# Fitting a helical minibinder to a DUF4351 protein

How can a binder cover nonpolar side chains that lie among charged ones? The target, a DUF4351 domain-containing protein from Gammaproteobacteria, presents helices in which isoleucines and leucines sit beside glutamates, lysines and arginines. Burying hydrocarbon is favorable, but taking water away from a charge is costly unless a partner replaces it.

Target sequence: MGYMAIYKRESFAKGIEQGIERGIEQGIERGIDKGRAATLRKQLQLKFRDLNADVLARLDNASETELELWTERILFADSVEAVFEG

Starting minibinder, 71 residues: MLRVIARALRTYAQQIRNLEAILKTPDPTEADRREIERLLRAAGRNHMRFAELYELVEEERRRREGGGASQ

Structure prediction before any mutation:
Amino acid sequence: MGYMAIYKRESFAKGIEQGIERGIEQGIERGIDKGRAATLRKQLQLKFRDLNADVLARLDNASETELELWTERILFADSVEAVFEG
Amino acid sequence: MLRVIARALRTYAQQIRNLEAILKTPDPTEADRREIERLLRAAGRNHMRFAELYELVEEERRRREGGGASQ
């Protein structure tokens, strides 16, 4: 096995390892993101009961940043409106 | 990798914290109590799984960076 063949194989293996790691990271992030809106909806229903269609649509269209912020606010919010507005 | 797993851990810890607070709300119905307890178990399992994964990834990172002989 020549020096160039060894170098190429090591670079290829490193590329695959990095690709697998990114794939796992993306899978974890997508798993968290996919469940976040549904989880927030459940928590809002349990704390504030009935959610109107506007609230549900807002949850379905929310960014991950919004979902994370709103999830943190539930703990101290007195209403669904306070969760969204602060 | 560790950063993403840490984000997962924070996510499930926040879910647990919220659910525990909701459980303390006056007069939860029996149905609501059962649902909250179910959600707490699920979030707890996920938190434990990612805590285990964090530990495994951290140990492997240490092995690769530590410079000592591998076992």

All structures and changes in binding described here come from computation, not experiment.

The binder meets the target with two helices. Helix 1 runs past target Ile28 and Ile32 toward Gln43, Leu46 and Lys47. Helix 2 returns past target Arg49 and Lys42 toward Glu17. Each design is made from the running best, initially the starting sequence, and its mutations carry forward only if predicted binding improves.

## Around target Ile32 and Leu46

R7Y+I36V gives a predicted loss of binding. Binder Arg7 forms a salt bridge with target Asp33, though it lies near the like charge of Arg36, and binder Ile36 rests on target Leu46. Tyrosine removes the charge and valine shortens the nonpolar contact. Either could matter, but the variant has no reliable pose to examine.

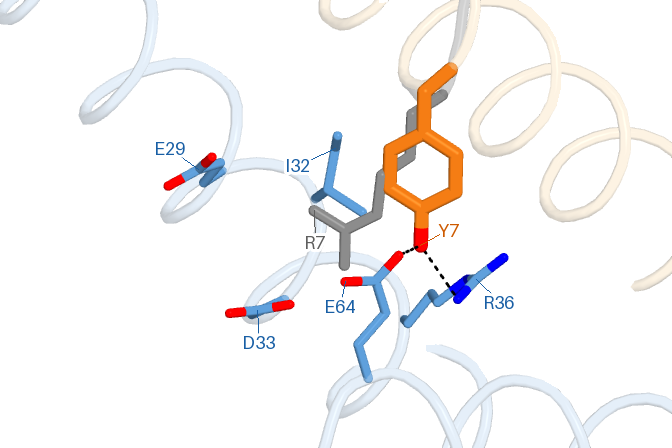
Binder mutation R7Y, with the old side chain in gray, the new in orange, and target Glu29, Ile32, Asp33, Arg36 and Glu64 in blue. Dashes in these pictures mark polar contacts in a single prediction; only those that persist from model to model count as bonds in the text.

A8L+I22L is expected to hurt binding severely. Binder Ala8 lies against target Ile32, and binder Ile22 against target Gln43, Leu46 and Lys47. Leucine may be too large for the first site or poorly shaped for the second, although the modelled complex is too uncertain to tell.

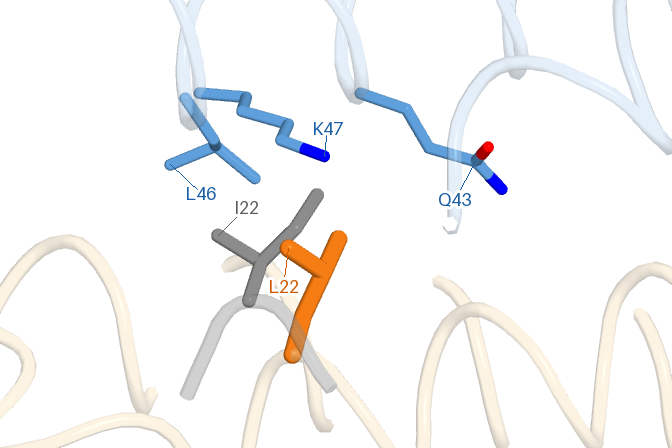
I22L beside target Gln43, Leu46 and Lys47.

I5T+Q14L+I22M+I36H is predicted to diminish binding. Binder Thr5 loses a faint contact with target Ile28, and Leu14 trades target Thr71 and Glu72 for Glu68. Binder Met22 retains only target Gln43, while His36 stays on target Leu46. New contacts, including a salt bridge from binder Arg10 to target Glu68, apparently do not offset the poorer nonpolar coverage.

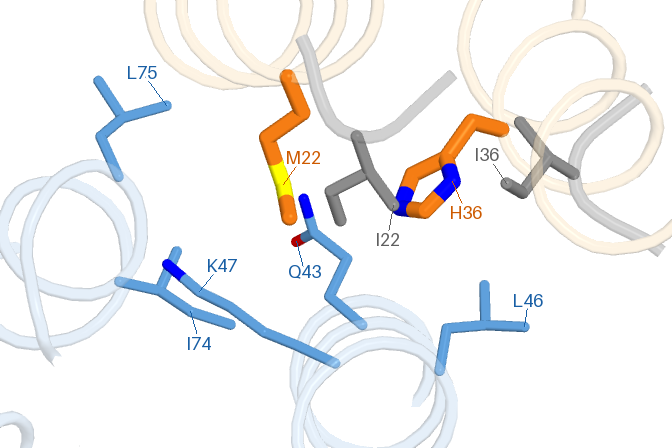
I22M and I36H with target Gln43, Leu46, Lys47, Ile74 and Leu75.

## Along target Ile24, Lys42 and Gln43

For R38E+L53Y, the result is a predicted loss. Reversing the charge of binder Arg38 removes a possible repulsion from target Lys42, but the glutamate finds no lasting partner. Binder Leu53 grazes target Ile28, and its replacement merely grazes target Ile24. These contacts do not explain the loss.

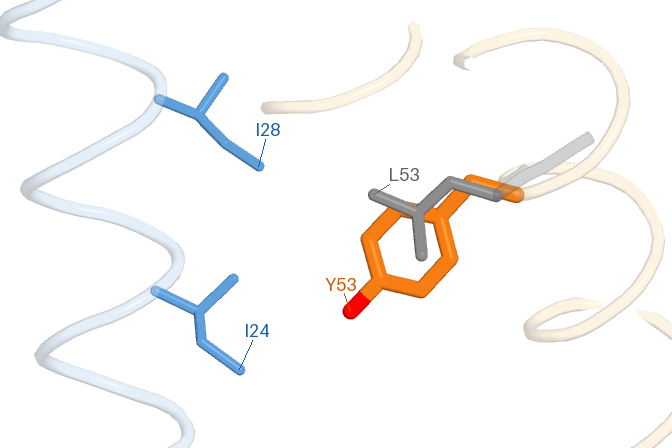
L53Y near target Ile24 and Ile28.

N18F+N46K is predicted to boost binding and becomes the running best. Binder Asn18 hydrogen-bonds to target Gln43 and the backbone of Thr71, whereas phenylalanine nestles among target Gln43, Leu46, Lys47 and Ile74. Binder Gln14 leaves target Glu72 and takes over those hydrogen bonds, while binder Ile22 gives up target Gln43 and Leu46.

The ring thus seems to bury nonpolar surface without stranding polar groups. Binder position 46 has no steady contact before or after, so Phe18 is the likelier cause, though the pair is not separated.

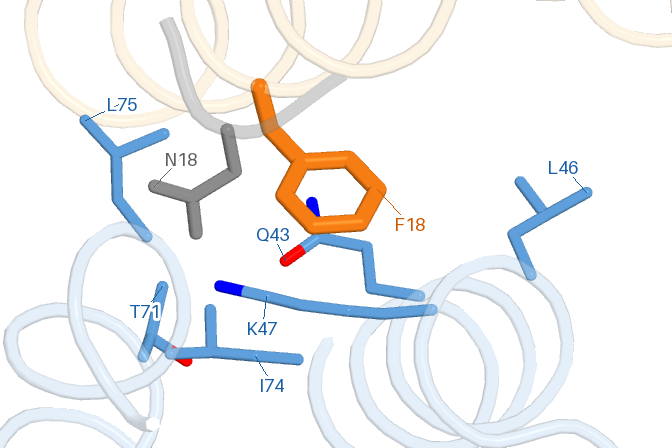
N18F among target Gln43, Leu46, Lys47, Thr71, Ile74 and Leu75.

T11S+L39E is expected to hurt. Serine lacks the methyl group of binder Thr11 and loses its contact with target Ile32. Binder Glu39 lies against target Lys42 as the leucine does and adds a salt bridge, but binder Glu35 loses its own bridge to that lysine. Binder Arg7 also leaves target Ile32 and pairs with Glu29. A new salt bridge may add little when it displaces an existing one.

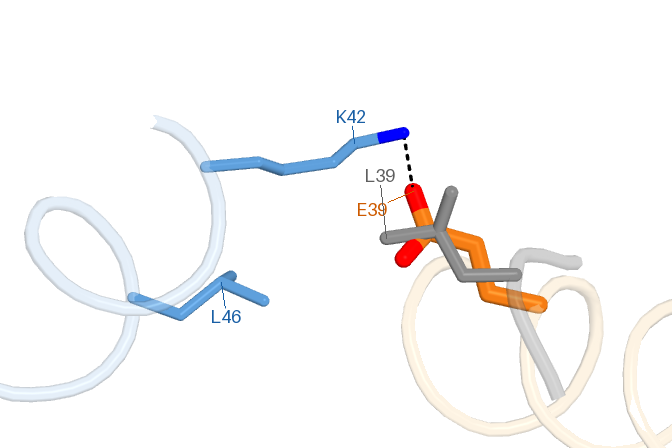
L39E next to target Lys42 and Leu46.

## Helix 1 and the target's glutamates

R7W+T25R brings a predicted gain, and both mutations carry forward. Binder Arg7, by now bridging target Asp33 and Glu64, still sits near target Arg36. Tryptophan avoids that like charge, keeps contact with target Ile32, leans on Glu29 and hydrogen-bonds to Glu68. In the binder's loop, Arg25 reaches target Lys47 and bonds to its backbone despite their shared charge, where threonine has no steady partner. Binder Tyr12 also meets target Ile32. Either mutation could supply the gain.

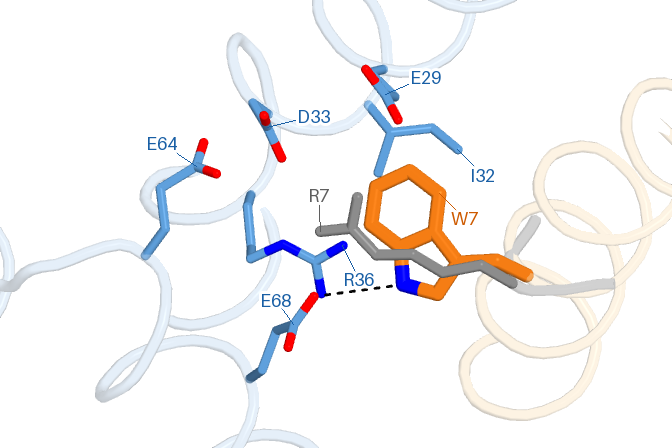
R7W with target Glu29, Ile32, Asp33, Arg36, Glu64 and Glu68.

M1S+Q14Y produces a large predicted loss. Binder Met1 touches target Glu21 and Ile24 and hydrogen-bonds through its backbone to Glu25, while serine only brushes Glu21. Binder Tyr14 lies on target Glu72, abandoning the glutamine's hydrogen bonds to target Gln43 and Thr71. The binder shifts, bringing its Trp7 against target Arg36 and Glu64 and its Phe18 away from target Leu46. The new contacts seem a poor exchange for the old.

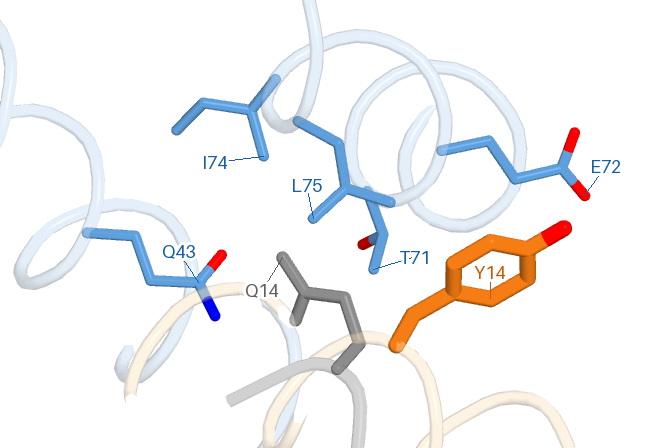
Q14Y beside target Gln43, Thr71, Glu72, Ile74 and Leu75.

M1S+E35L is predicted to diminish binding sharply. It removes the same methionine side chain along with the charge that pairs binder Glu35 with target Lys42. No dependable pose emerges, so the new contacts are unknown.

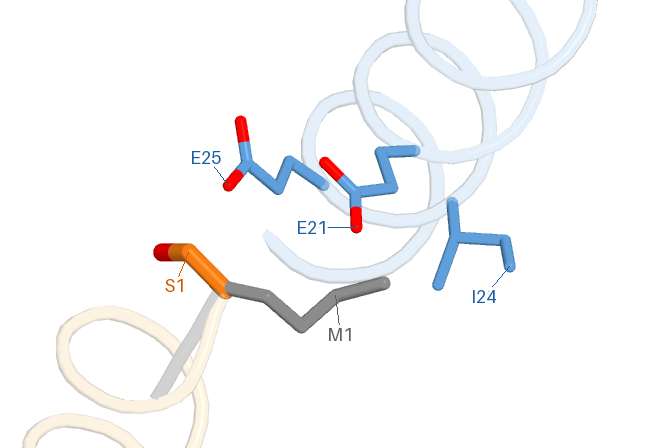
M1S, overlaid on the earlier pose, with target Glu21, Ile24 and Glu25.

M1S+W7R+Q14Y+E35L is expected to help and becomes the running best. The binder shifts, with Ser1 keeping the backbone hydrogen bond to target Glu25. Its restored Arg7 gives up tryptophan's packing and forms a salt bridge with target Glu68. Binder Tyr14 exchanges the glutamine's hydrogen bonds for contact with target Glu72 and Leu75. Binder Leu35 replaces a salt bridge with packing against target Lys42 and Leu46, a plausible fit because much of lysine is hydrocarbon.

Elsewhere, binder Arg10 pairs with target Glu72, Thr11 meets target Arg36, and Phe18 trades target Leu46 for Leu75, while binder Arg25 loses its hydrogen bond. Three of these mutations have just appeared in large predicted losses, so their value evidently depends on context. Arginine at position 7 may allow a pose that suits the others, but no design isolates it.

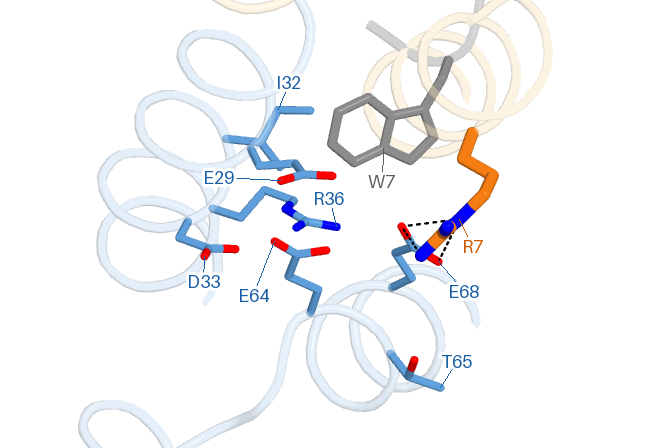
W7R with target residues including Glu29, Ile32, Arg36, Glu64 and Glu68.

## Packing against target Arg36, Lys42 and Ile28

With T11I+L39M comes a predicted loss. Binder Thr11 sits against target Arg36, whereas isoleucine only skims target Ile32, Arg36 and Thr71. Binder Met39 keeps the leucine's contact with target Lys42. Looser packing at position 11, or the cost of ordering a flexible methionine, may be responsible.

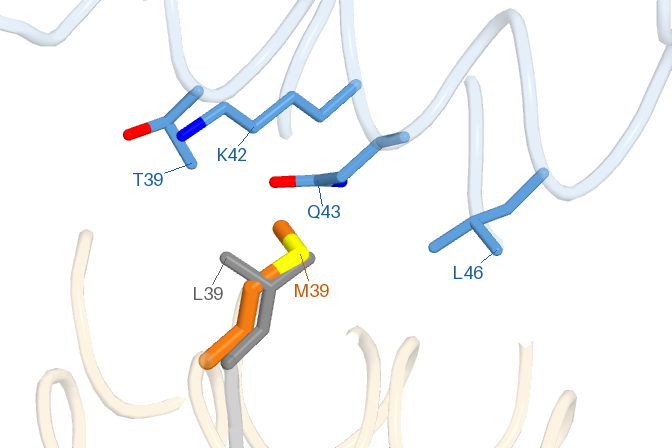
L39M near target Thr39, Lys42, Gln43 and Leu46.

I5Q+L53I is expected to hurt greatly. In the running best, binder Leu53 covers target Ile24 and Ile28, and binder Ile5 lightly touches the latter. A polar glutamine and a differently branched isoleucine could disturb this nonpolar patch, but the variant cannot be placed with confidence.

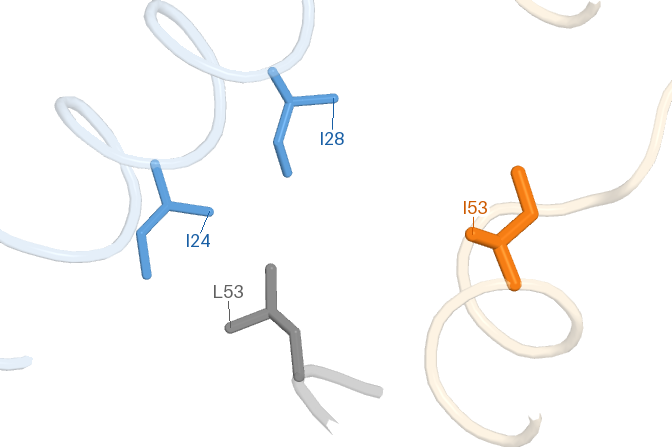
L53I, overlaid on the earlier pose, with target Ile24 and Ile28.

## The target's Leu75 patch and the wider helical face

R10K+Y14F+L19Q+I36T is predicted to diminish binding. Binder Lys10 preserves the salt bridge to target Glu72, and Phe14 preserves the ring's contacts with target Glu72 and Leu75. Binder position 19 remains marginal. However, binder Thr36 scarcely reaches target Leu46, and binder Ile22 loses target Lys47. Weaker packing there is a reasonable, unproven explanation.

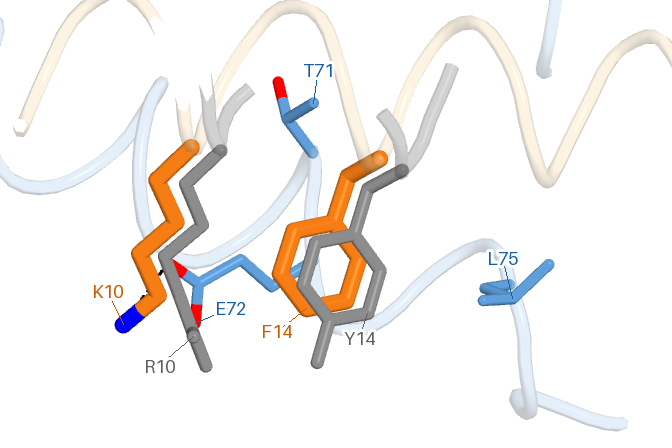
Y14F and R10K beside target Thr71, Glu72 and Leu75.

Q15S+R17F+F18H+D32W leads to a large predicted loss. Binder Gln15 makes only glancing contacts, but Arg17 rests on target Leu75, and binder Asp32 touches target Leu46 and pairs with Arg49. The design removes that salt bridge and replaces binder Phe18 with a smaller, more polar ring. Without a trustworthy pose, the causes stay unresolved.

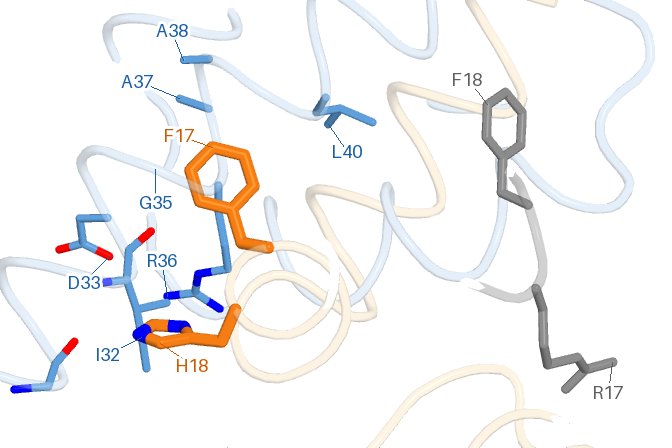
F18H and R17F, overlaid on the earlier pose, with target residues including Ile28, Ile32, Arg36 and Leu40.

T11R+F50W is expected to hurt binding badly. Replacing binder Thr11 would put a positive charge beside target Arg36, while enlarging binder Phe50 might crowd target Ile28. Both ideas rest on the old contacts, since the new arrangement is uncertain.

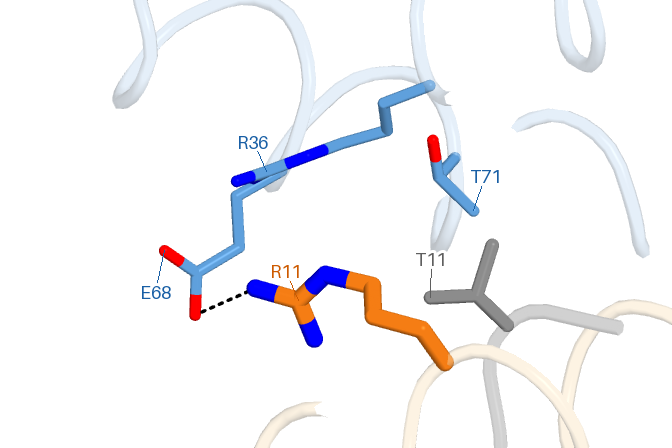
T11R with target Arg36, Glu68 and Thr71.

For T11I+Y14Q+F18N+F50Y, the predicted loss is large. Binder positions 14 and 18 revert to their original amides, removing both rings from target Leu75. Binder Thr11 loses its hydroxyl near target Arg36, and Phe50 gains one near target Ile28. Lost aromatic packing is a plausible cause, with no reliable pose to confirm it.

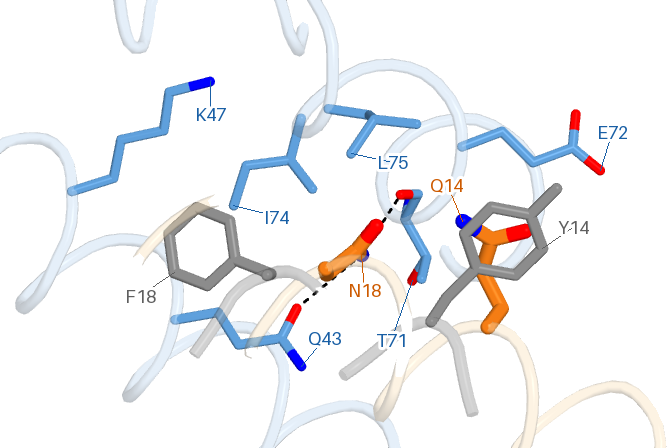
F18N and Y14Q among target Gln43, Lys47, Thr71, Glu72, Ile74 and Leu75.

A8E+F18M+K46A+F50M is predicted to diminish binding steeply. A charge replaces binder Ala8 opposite target Ile32, and flexible methionines replace the rings that face target Ile74 and Ile28. Binder Lys46 has no steady contact to lose. The pose is unresolved, but poorer nonpolar packing would fit the outcome.

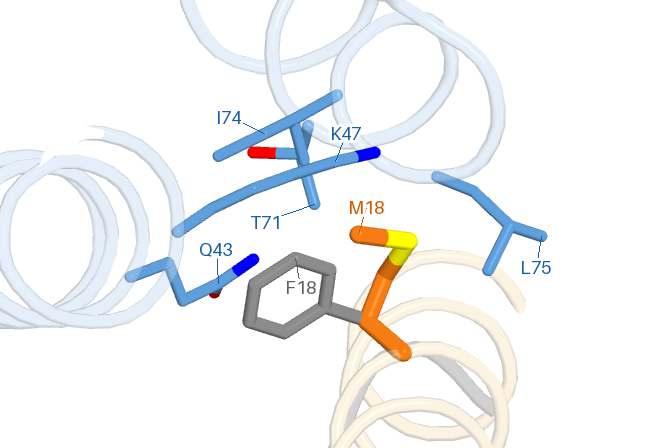
F18M, overlaid on the earlier pose, with target Gln43, Lys47, Thr71, Ile74 and Leu75.

F18N+K46D gives a large predicted loss. Asparagine is unlikely to reproduce the packing of binder Phe18 against target Gln43, Lys47, Ile74 and Leu75, and no credible pose results. Since binder Lys46 makes no lasting target contact, the missing ring is the likelier cause, although the charge reversal may contribute.

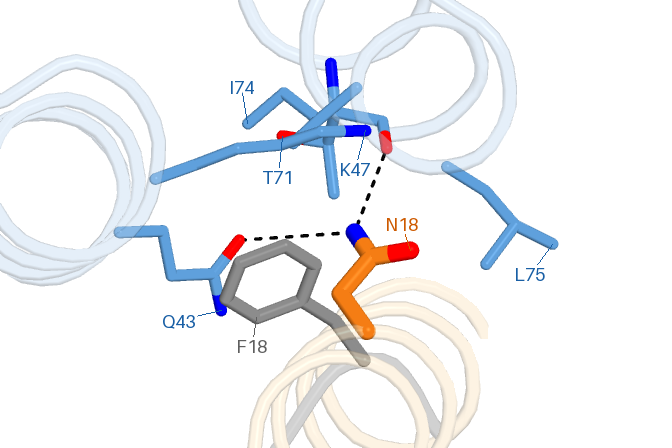
F18N with target Gln43, Lys47, Thr71, Ile74 and Leu75.

## The whole interface

The best design overall carries M1S+Q14Y+N18F+T25R+E35L+N46K, with position 7 back at arginine. It shows a large predicted gain over the start and has a confidently modelled interface.

Final sequence: SLRVIARALRTYAYQIRFLEAILKRPDPTEADRRLIERLLRAAGRKHMRFAELYELVEEERRRREGGGASQ

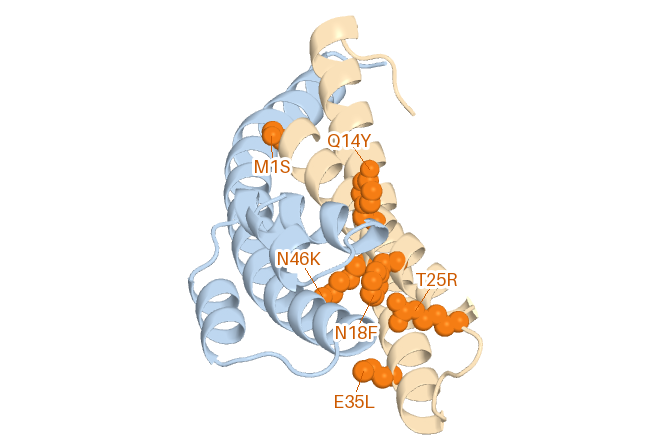
The final complex, with the target in pale blue, the binder in pale orange, and side chains that differ from the start as orange spheres.

The predictions favor a pair of aromatic rings on binder helix 1: phenylalanine at 18 against target Gln43, Lys47, Ile74 and Leu75, and, in the final context, tyrosine at 14 over target Glu72 and Leu75. Binder arginines at 7 and 10 pair with target Glu68 and Glu72. Compact residues are favored where the helix passes target Ile32 and Arg36, namely alanine at 8 and threonine at 11.

On helix 2, the favored binder has aliphatic Leu35, Ile36 and Leu39 around target Lys42 and Leu46, with Phe50 and Leu53 covering the target's Ile24 and Ile28 patch. Salt bridges flank this packing, from binder Asp32 to target Arg49 and from binder Arg64 to target Glu17.

The predictions disfavor designs that replace binder Phe18, Phe50 or Thr11, put bulk or charge at position 8, or make position 36 smaller or more polar. All these preferences come from combined mutations, so each is best judged together with its neighbors and the pose they support.